User: A phenylalanine in a loop near the C-terminus stands out at this site on a pterin-binding domain-containing protein. How does this 63-residue minibinder engage it?
Target: MHHAKLVRRYGAAVVVMAFDEVGQADTRERKIEICRRAYKILTEEVGFPPEDIIFDPNIFAVATGIEEHNNYARDFIGACEDIKRELPHALISGGVSNVSFSFRGNDPVREAIHAVFLYYAIRNGMDMGIVNAGQLAIYDDLPAELRDAVEDVILNRRDDATERMLDLAENTAAVNLTNQPTFNRPNGAPGCE
Starting binder: VDFSRRNLKRLLERLFPNGRVTRFRLVYSEDLPDYLLVWVELVPDDDDDDDDDDVEVVVFFPR

Structure prediction before any mutation:
Amino acid sequence: MHHAKLVRRYGAAVVVMAFDEVGQADTRERKIEICRRAYKILTEEVGFPPEDIIFDPNIFAVATGIEEHNNYARDFIGACEDIKRELPHALISGGVSNVSFSFRGNDPVREAIHAVFLYYAIRNGMDMGIVNAGQLAIYDDLPAELRDAVEDVILNRRDDATERMLDLAENTAAVNLTNQPTFNRPNGAPGCE
Amino acid sequence: VDFSRRNLKRLLERLFPNGRVTRFRLVYSEDLPDYLLVWVELVPDDDDDDDDDDVEVVVFFPR
Repeated sequence: MHHAKLVRRYGAAVVVMAFDEVGQADTRERKIEICRRAYKILTEEVGFPPEDIIFDPNIFAVATGIEEHNNYARDFIGACEDIKRELPHALISGGVSNVSFSFRGNDPVREAIHAVFLYYAIRNGMDMGIVNAGQLAIYDDLPAELRDAVEDVILNRRDDATERMLDLAENTAAVNLTNQPTFNRPNGAPGCE
Repeated sequence: VDFSRRNLKRLLERLFPNGRVTRFRLVYSEDLPDYLLVWVELVPDDDDDDDDDDVEVVVFFPR
């Protein structure tokens, strides 16, 4: 039974993952197909307000050594656009760290990947995301050559994108790739330090 | 989506089920001014992962 069909809550948000009887949606077309079907059921049959629907259309790792996996980040980004166009008011979430699992143990590369991925995903409609606090770099602070190489990986622009990215990251190891958002409390918040 | 403190707690518990959320607080970043940011502390849940993913995450939401 579908997770969303088991839970109905007055005013509560529901997270709907894009999977069916075949498995998790791995392509852009499957992501929007499954989300469209769930949206119709939730809004028309259950009566769920669309603004309380949060889709998670599956972030999978790129650059695993399997060629079809090289499209996974681009396909998620495209699915964000499709969901925003076709499924009004629904929100989009995802576990950002999944995109870089092939690079475990290489935190500078993972941080750059997360920054570039988020840049494109947010601009294509991603509303919320979950990322390890220590693994997020700021897109605008990335060295331009590294940023461009990571973009080629995320958008699958060239066959040697992964090798080029890794070479550039290694050659820039003396550069601080850990520039991260500064997190502060809002002014006027209750005084707990 | 309703971002009251009560509804935020409910949303976080759906994102991180099984009592994983131990603490959360609102934070602000000049680098992400268009988002509501929540710093979340988690109980580790890495049985199948060999990565030491941190027990601290940021969840961002539209304002």

Reply: Binder V27, S29, L37, W39 and V58 gather around that residue, target F183. Nearby, the binder's third strand pairs with target G129, V131 and A133 through backbone hydrogen bonds. All structures and effects here come from computation, not experiment.

User: Binder D31 contacts target I138 and P181 and hydrogen-bonds to the T182 backbone. Is predicted binding lower or higher after D31->S?

Reply: Much higher, and this mutant becomes the current lead. S31 rests against target L136, as does binder L32, while binder R14 gains a hydrogen bond to the target A13 backbone. A small, neutral side chain probably suits this largely nonpolar patch better than a carboxylate.

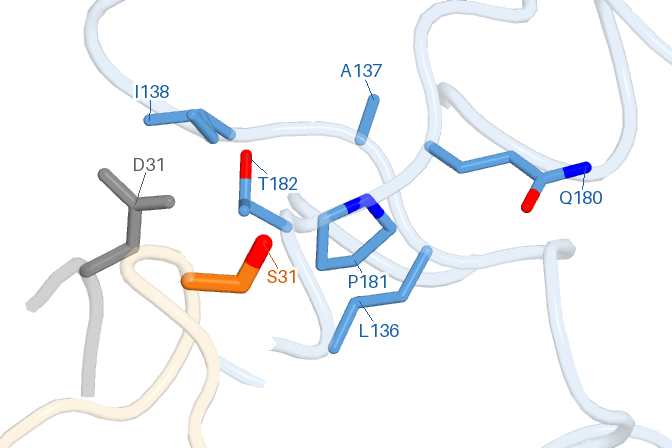
D31->S near target L136, I138 and T182, with the old side chain gray, the new one orange and target residues blue. Here and below, any dashes link polar atoms that lie close in one sampled model; the text follows the consensus of the predictions, so the two can differ.

User: L15, in the binder's helix, grazes target V15 and M128. What happens to predicted affinity with L15->Q?

Reply: It falls sharply, so the lead stays. The mutant cannot be placed reliably, leaving its contacts unknown. Leucine may support the binder's fold as well as covering nonpolar target surface, jobs a polar amide would do poorly.

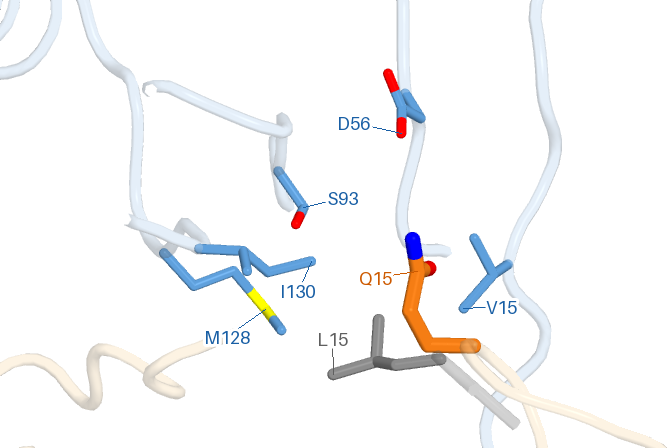
L15->Q laid onto the earlier pose, near target V15, M128 and I130.

User: Binder loop residue V55 has no lasting contact with the target. Is V55->R likely to gain or lose affinity?

Reply: It is predicted to gain, and becomes the current lead. R55 also stays clear of the target, but binder S31 adds a hydrogen bond to the target A137 backbone, and binder F60 reaches target M126. The effect looks indirect; perhaps arginine offsets the charge of the preceding aspartate run.

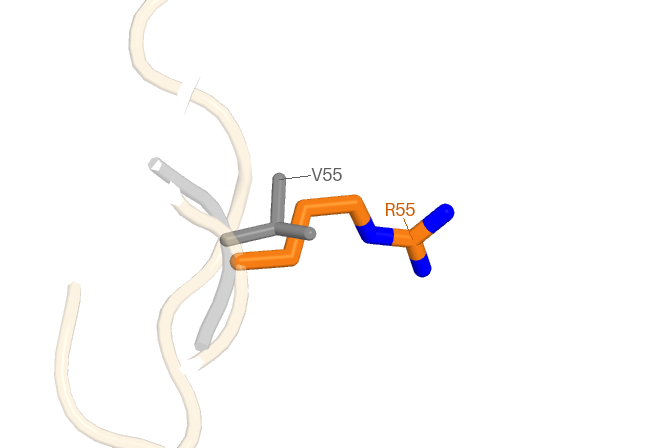
V55->R, with no target residue close enough to draw.

User: Binder E56, in the third strand, makes a backbone hydrogen bond with target A133. Weaker or stronger with E56->L?

Reply: Much weaker in the prediction, so it is dropped. The backbone bond survives, though binder F60 loses target M126. That hardly explains so large a fall; the position may need a polar or charged side chain.

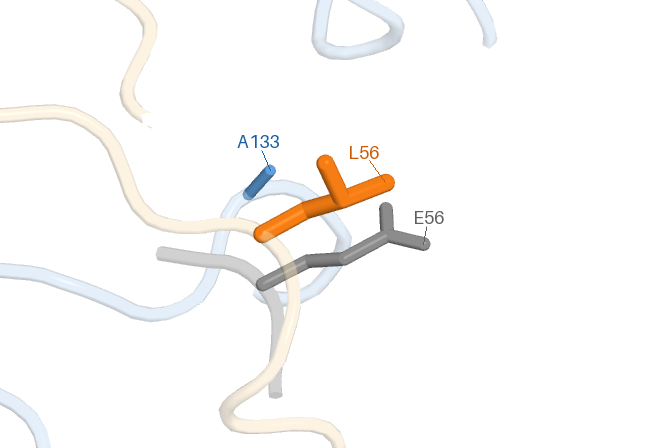
E56->L beside target A133.

User: Binder P62 lies against target D127. How does P62->A alter the interaction?

Reply: The modelled interaction is greatly diminished, and proline stays. A62 keeps the contact and adds a backbone hydrogen bond to D127, but binder V1 loses its hold on target A13, E51 and D52, and binder R25 approaches the like-charged target R185. Proline's rigidity may help keep the binder seated.

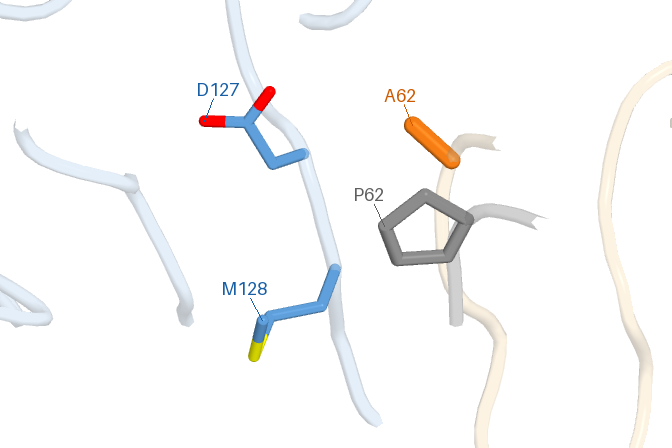
P62->A beside target D127 and M128.

User: Binder V57 sits against target I130 and V131. Does V57->A impair binding?

Reply: No, predicted binding is essentially intact, and the lead keeps valine. A57 only brushes target I130, V131 and A133, while binder E56 trades its backbone bond to A133 for simple contact. Valine's extra bulk seems to contribute little.

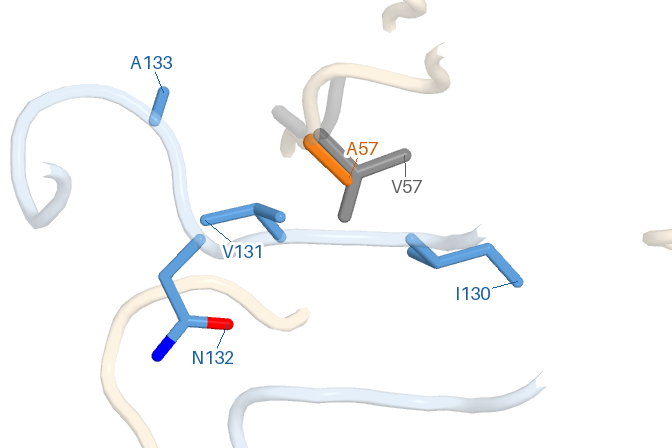
V57->A near target I130, V131 and A133.

User: Binder E30 touches target I138. Is predicted binding lower or higher after E30->R?

Reply: Neither, so the lead is unchanged. R30 keeps I138 and forms a salt bridge with target D141, while binder R14 loses its bond to target A13. That loss may cancel the gain, or water may simply weaken the new ion pair.

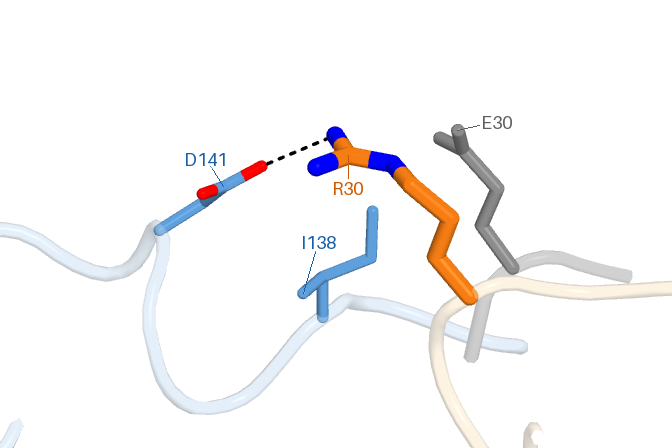
E30->R beside target I138 and D141.

User: Binder V1 nestles against target A13, D52 and L91, its backbone hydrogen-bonding to E51 and D52. What happens to affinity with V1->M?

Reply: Predicted affinity falls, and valine stays. The binder repositions, M1 makes no lasting contact, and binder F3 leaves target L91, although binder D53 gains a salt bridge with target R110. Compact valine probably fits this spot better than long, flexible methionine.

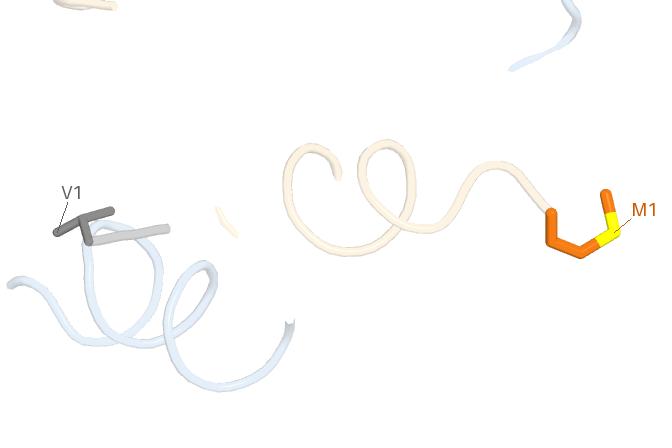
V1->M with the old binder laid onto the new pose and no target residue close enough to draw.

User: Back at binder E56, with its backbone bond to target A133, is E56->W likely to gain or lose affinity?

Reply: It is predicted to lose a great deal, so glutamate stays. W56 keeps the bond and reaches target P186 and A189, but the binder moves: its F3 leaves target L91 and its S31 loses the bond to target A137. Leucine and tryptophan both replace a charge with hydrophobic bulk, which this position apparently tolerates poorly.

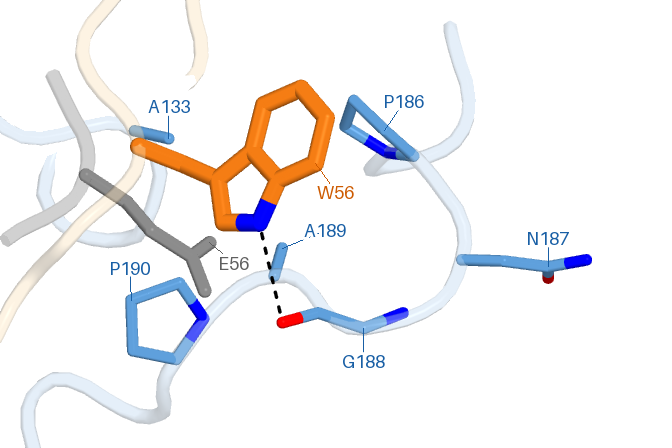
E56->W near target A133, P186 and A189.

User: L11, in the binder's helix, has no consistent target contact. Weaker or stronger with L11->K?

Reply: Much weaker, as modelled, and it is not kept. K11 just brushes target Y10, the binder sits differently, and its V1 lets go of target A13, E51 and D52. Leucine may brace the helix and N-terminus in a way charged lysine cannot.

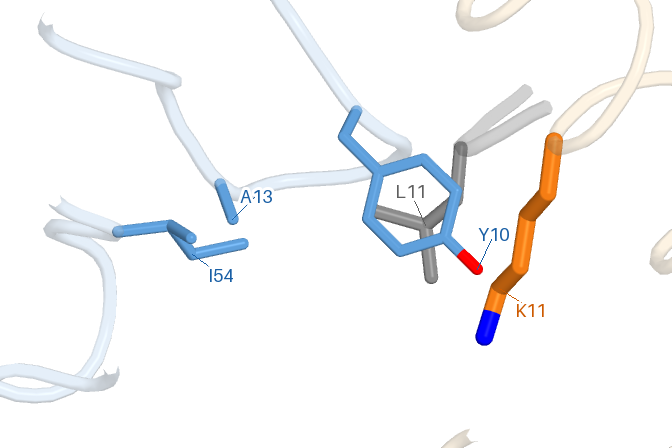
L11->K near target Y10, A13 and I54.

User: Binder D50 forms a salt bridge with target R104. How does D50->E alter the interaction?

Reply: The predicted interaction is about the same, so aspartate remains. E50 only skims target F101 and R104, while binder D53 engages target R110 and N132. This acidic loop can probably exchange one polar partner for another at little cost.

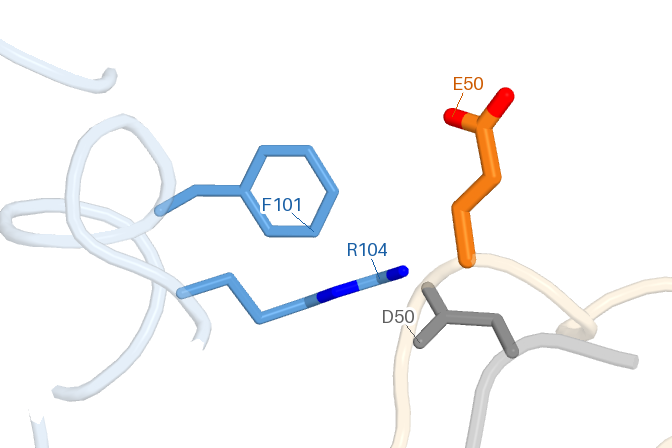
D50->E near target F101 and R104.

User: R14, in the binder's helix, hydrogen-bonds to the target A13 backbone. Does R14->L impair binding?

Reply: No, it improves predicted binding and becomes the current lead. L14 settles against target Y10, A13 and V15, and binder D53 gains a salt bridge with target R110. Covering this hydrophobic patch seems worth more than arginine's hydrogen bond.

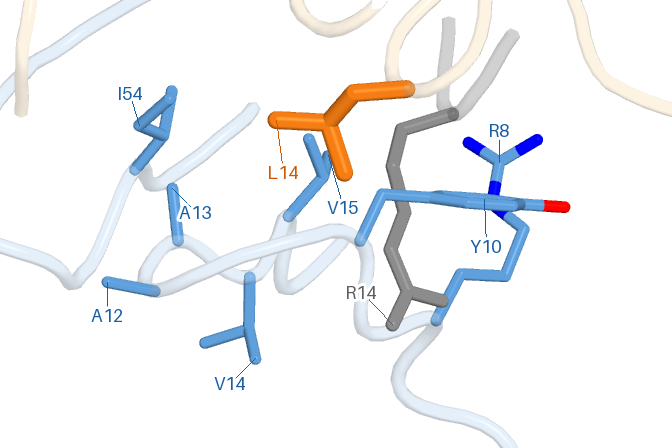
R14->L near target Y10, A13 and V15.

User: In this lead, binder V1 contacts target A13, D52 and L91, with a backbone hydrogen bond to D52. Is predicted binding lower or higher after V1->M here?

Reply: Lower, so valine stays again. M1 keeps only L91, while binder F3 loses target L91 and binder L15 loses target M128. Once more, the longer side chain appears to unsettle the N-terminal contacts.

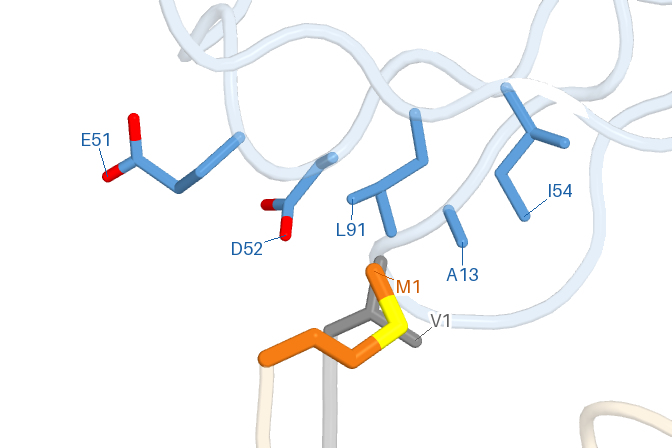
V1->M near target A13, D52 and L91.

User: Binder Y35 leans on target I122. What happens to affinity with Y35->R?

Reply: Predicted affinity holds steady, and the lead keeps tyrosine. R35 gives up I122 for a hydrogen bond to the target D127 backbone, and binder F60 and P62 also contact D127. These gains seem to balance the loss.

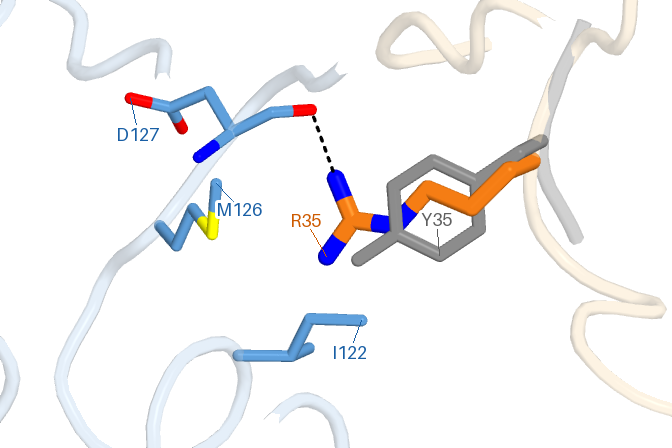
Y35->R near target I122, M126 and D127.

User: Binder V57 now touches target I130. Is V57->A likely to gain or lose affinity in this lead?

Reply: Probably neither; predicted affinity holds and the lead stands. A57 lightly touches target I130, V131 and A133, and binder D52 takes over the salt bridge to target R110 from binder D53. Side-chain size at 57 again seems secondary.

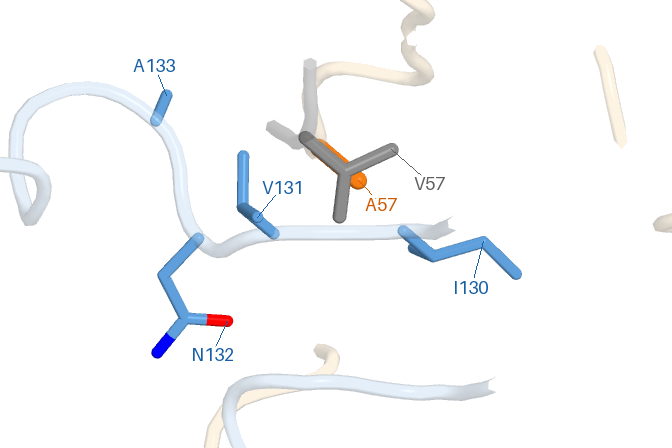
V57->A beside target I130, V131 and A133.

User: Which design comes out best overall?

Reply: The one carrying R14->L/D31->S/V55->R, with a confidently modelled interface and predicted binding far above the start.
Final binder: VDFSRRNLKRLLELLFPNGRVTRFRLVYSESLPDYLLVWVELVPDDDDDDDDDDREVVVFFPR

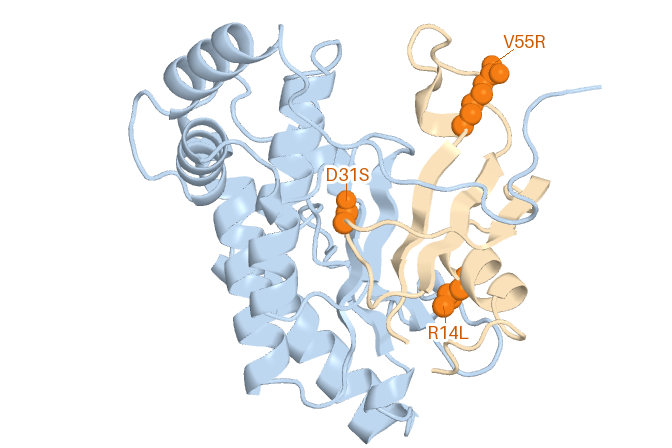
The final complex, target pale blue and binder pale orange, with side chains that differ from the start as orange spheres.

User: What does this target want from a binder?

Reply: The predictions favor a strand pairing with target G129, V131 and A133, here through binder F60, V58 and E56. Nonpolar side chains surround it in the model: binder F60 on target L118, M126 and M128, binder F16 on target I130, and binder V27 and W39 on target F183.

On the binder, they favor compact valine at 1, leucine at 14 for target Y10, A13 and V15, and small, polar serine at 31 beside target L136 and A137. Leucines at 11 and 15, arginine at 55, glutamate at 56 and proline at 62 are also preferred, perhaps largely for indirect reasons. Positions 30, 35, 50 and 57 tolerate the mutations tried.

They disfavor methionine at 1, polar replacements for L11 or L15, hydrophobic bulk at 56 and alanine at 62. An added salt bridge or hydrogen bond does not by itself guarantee better predicted binding.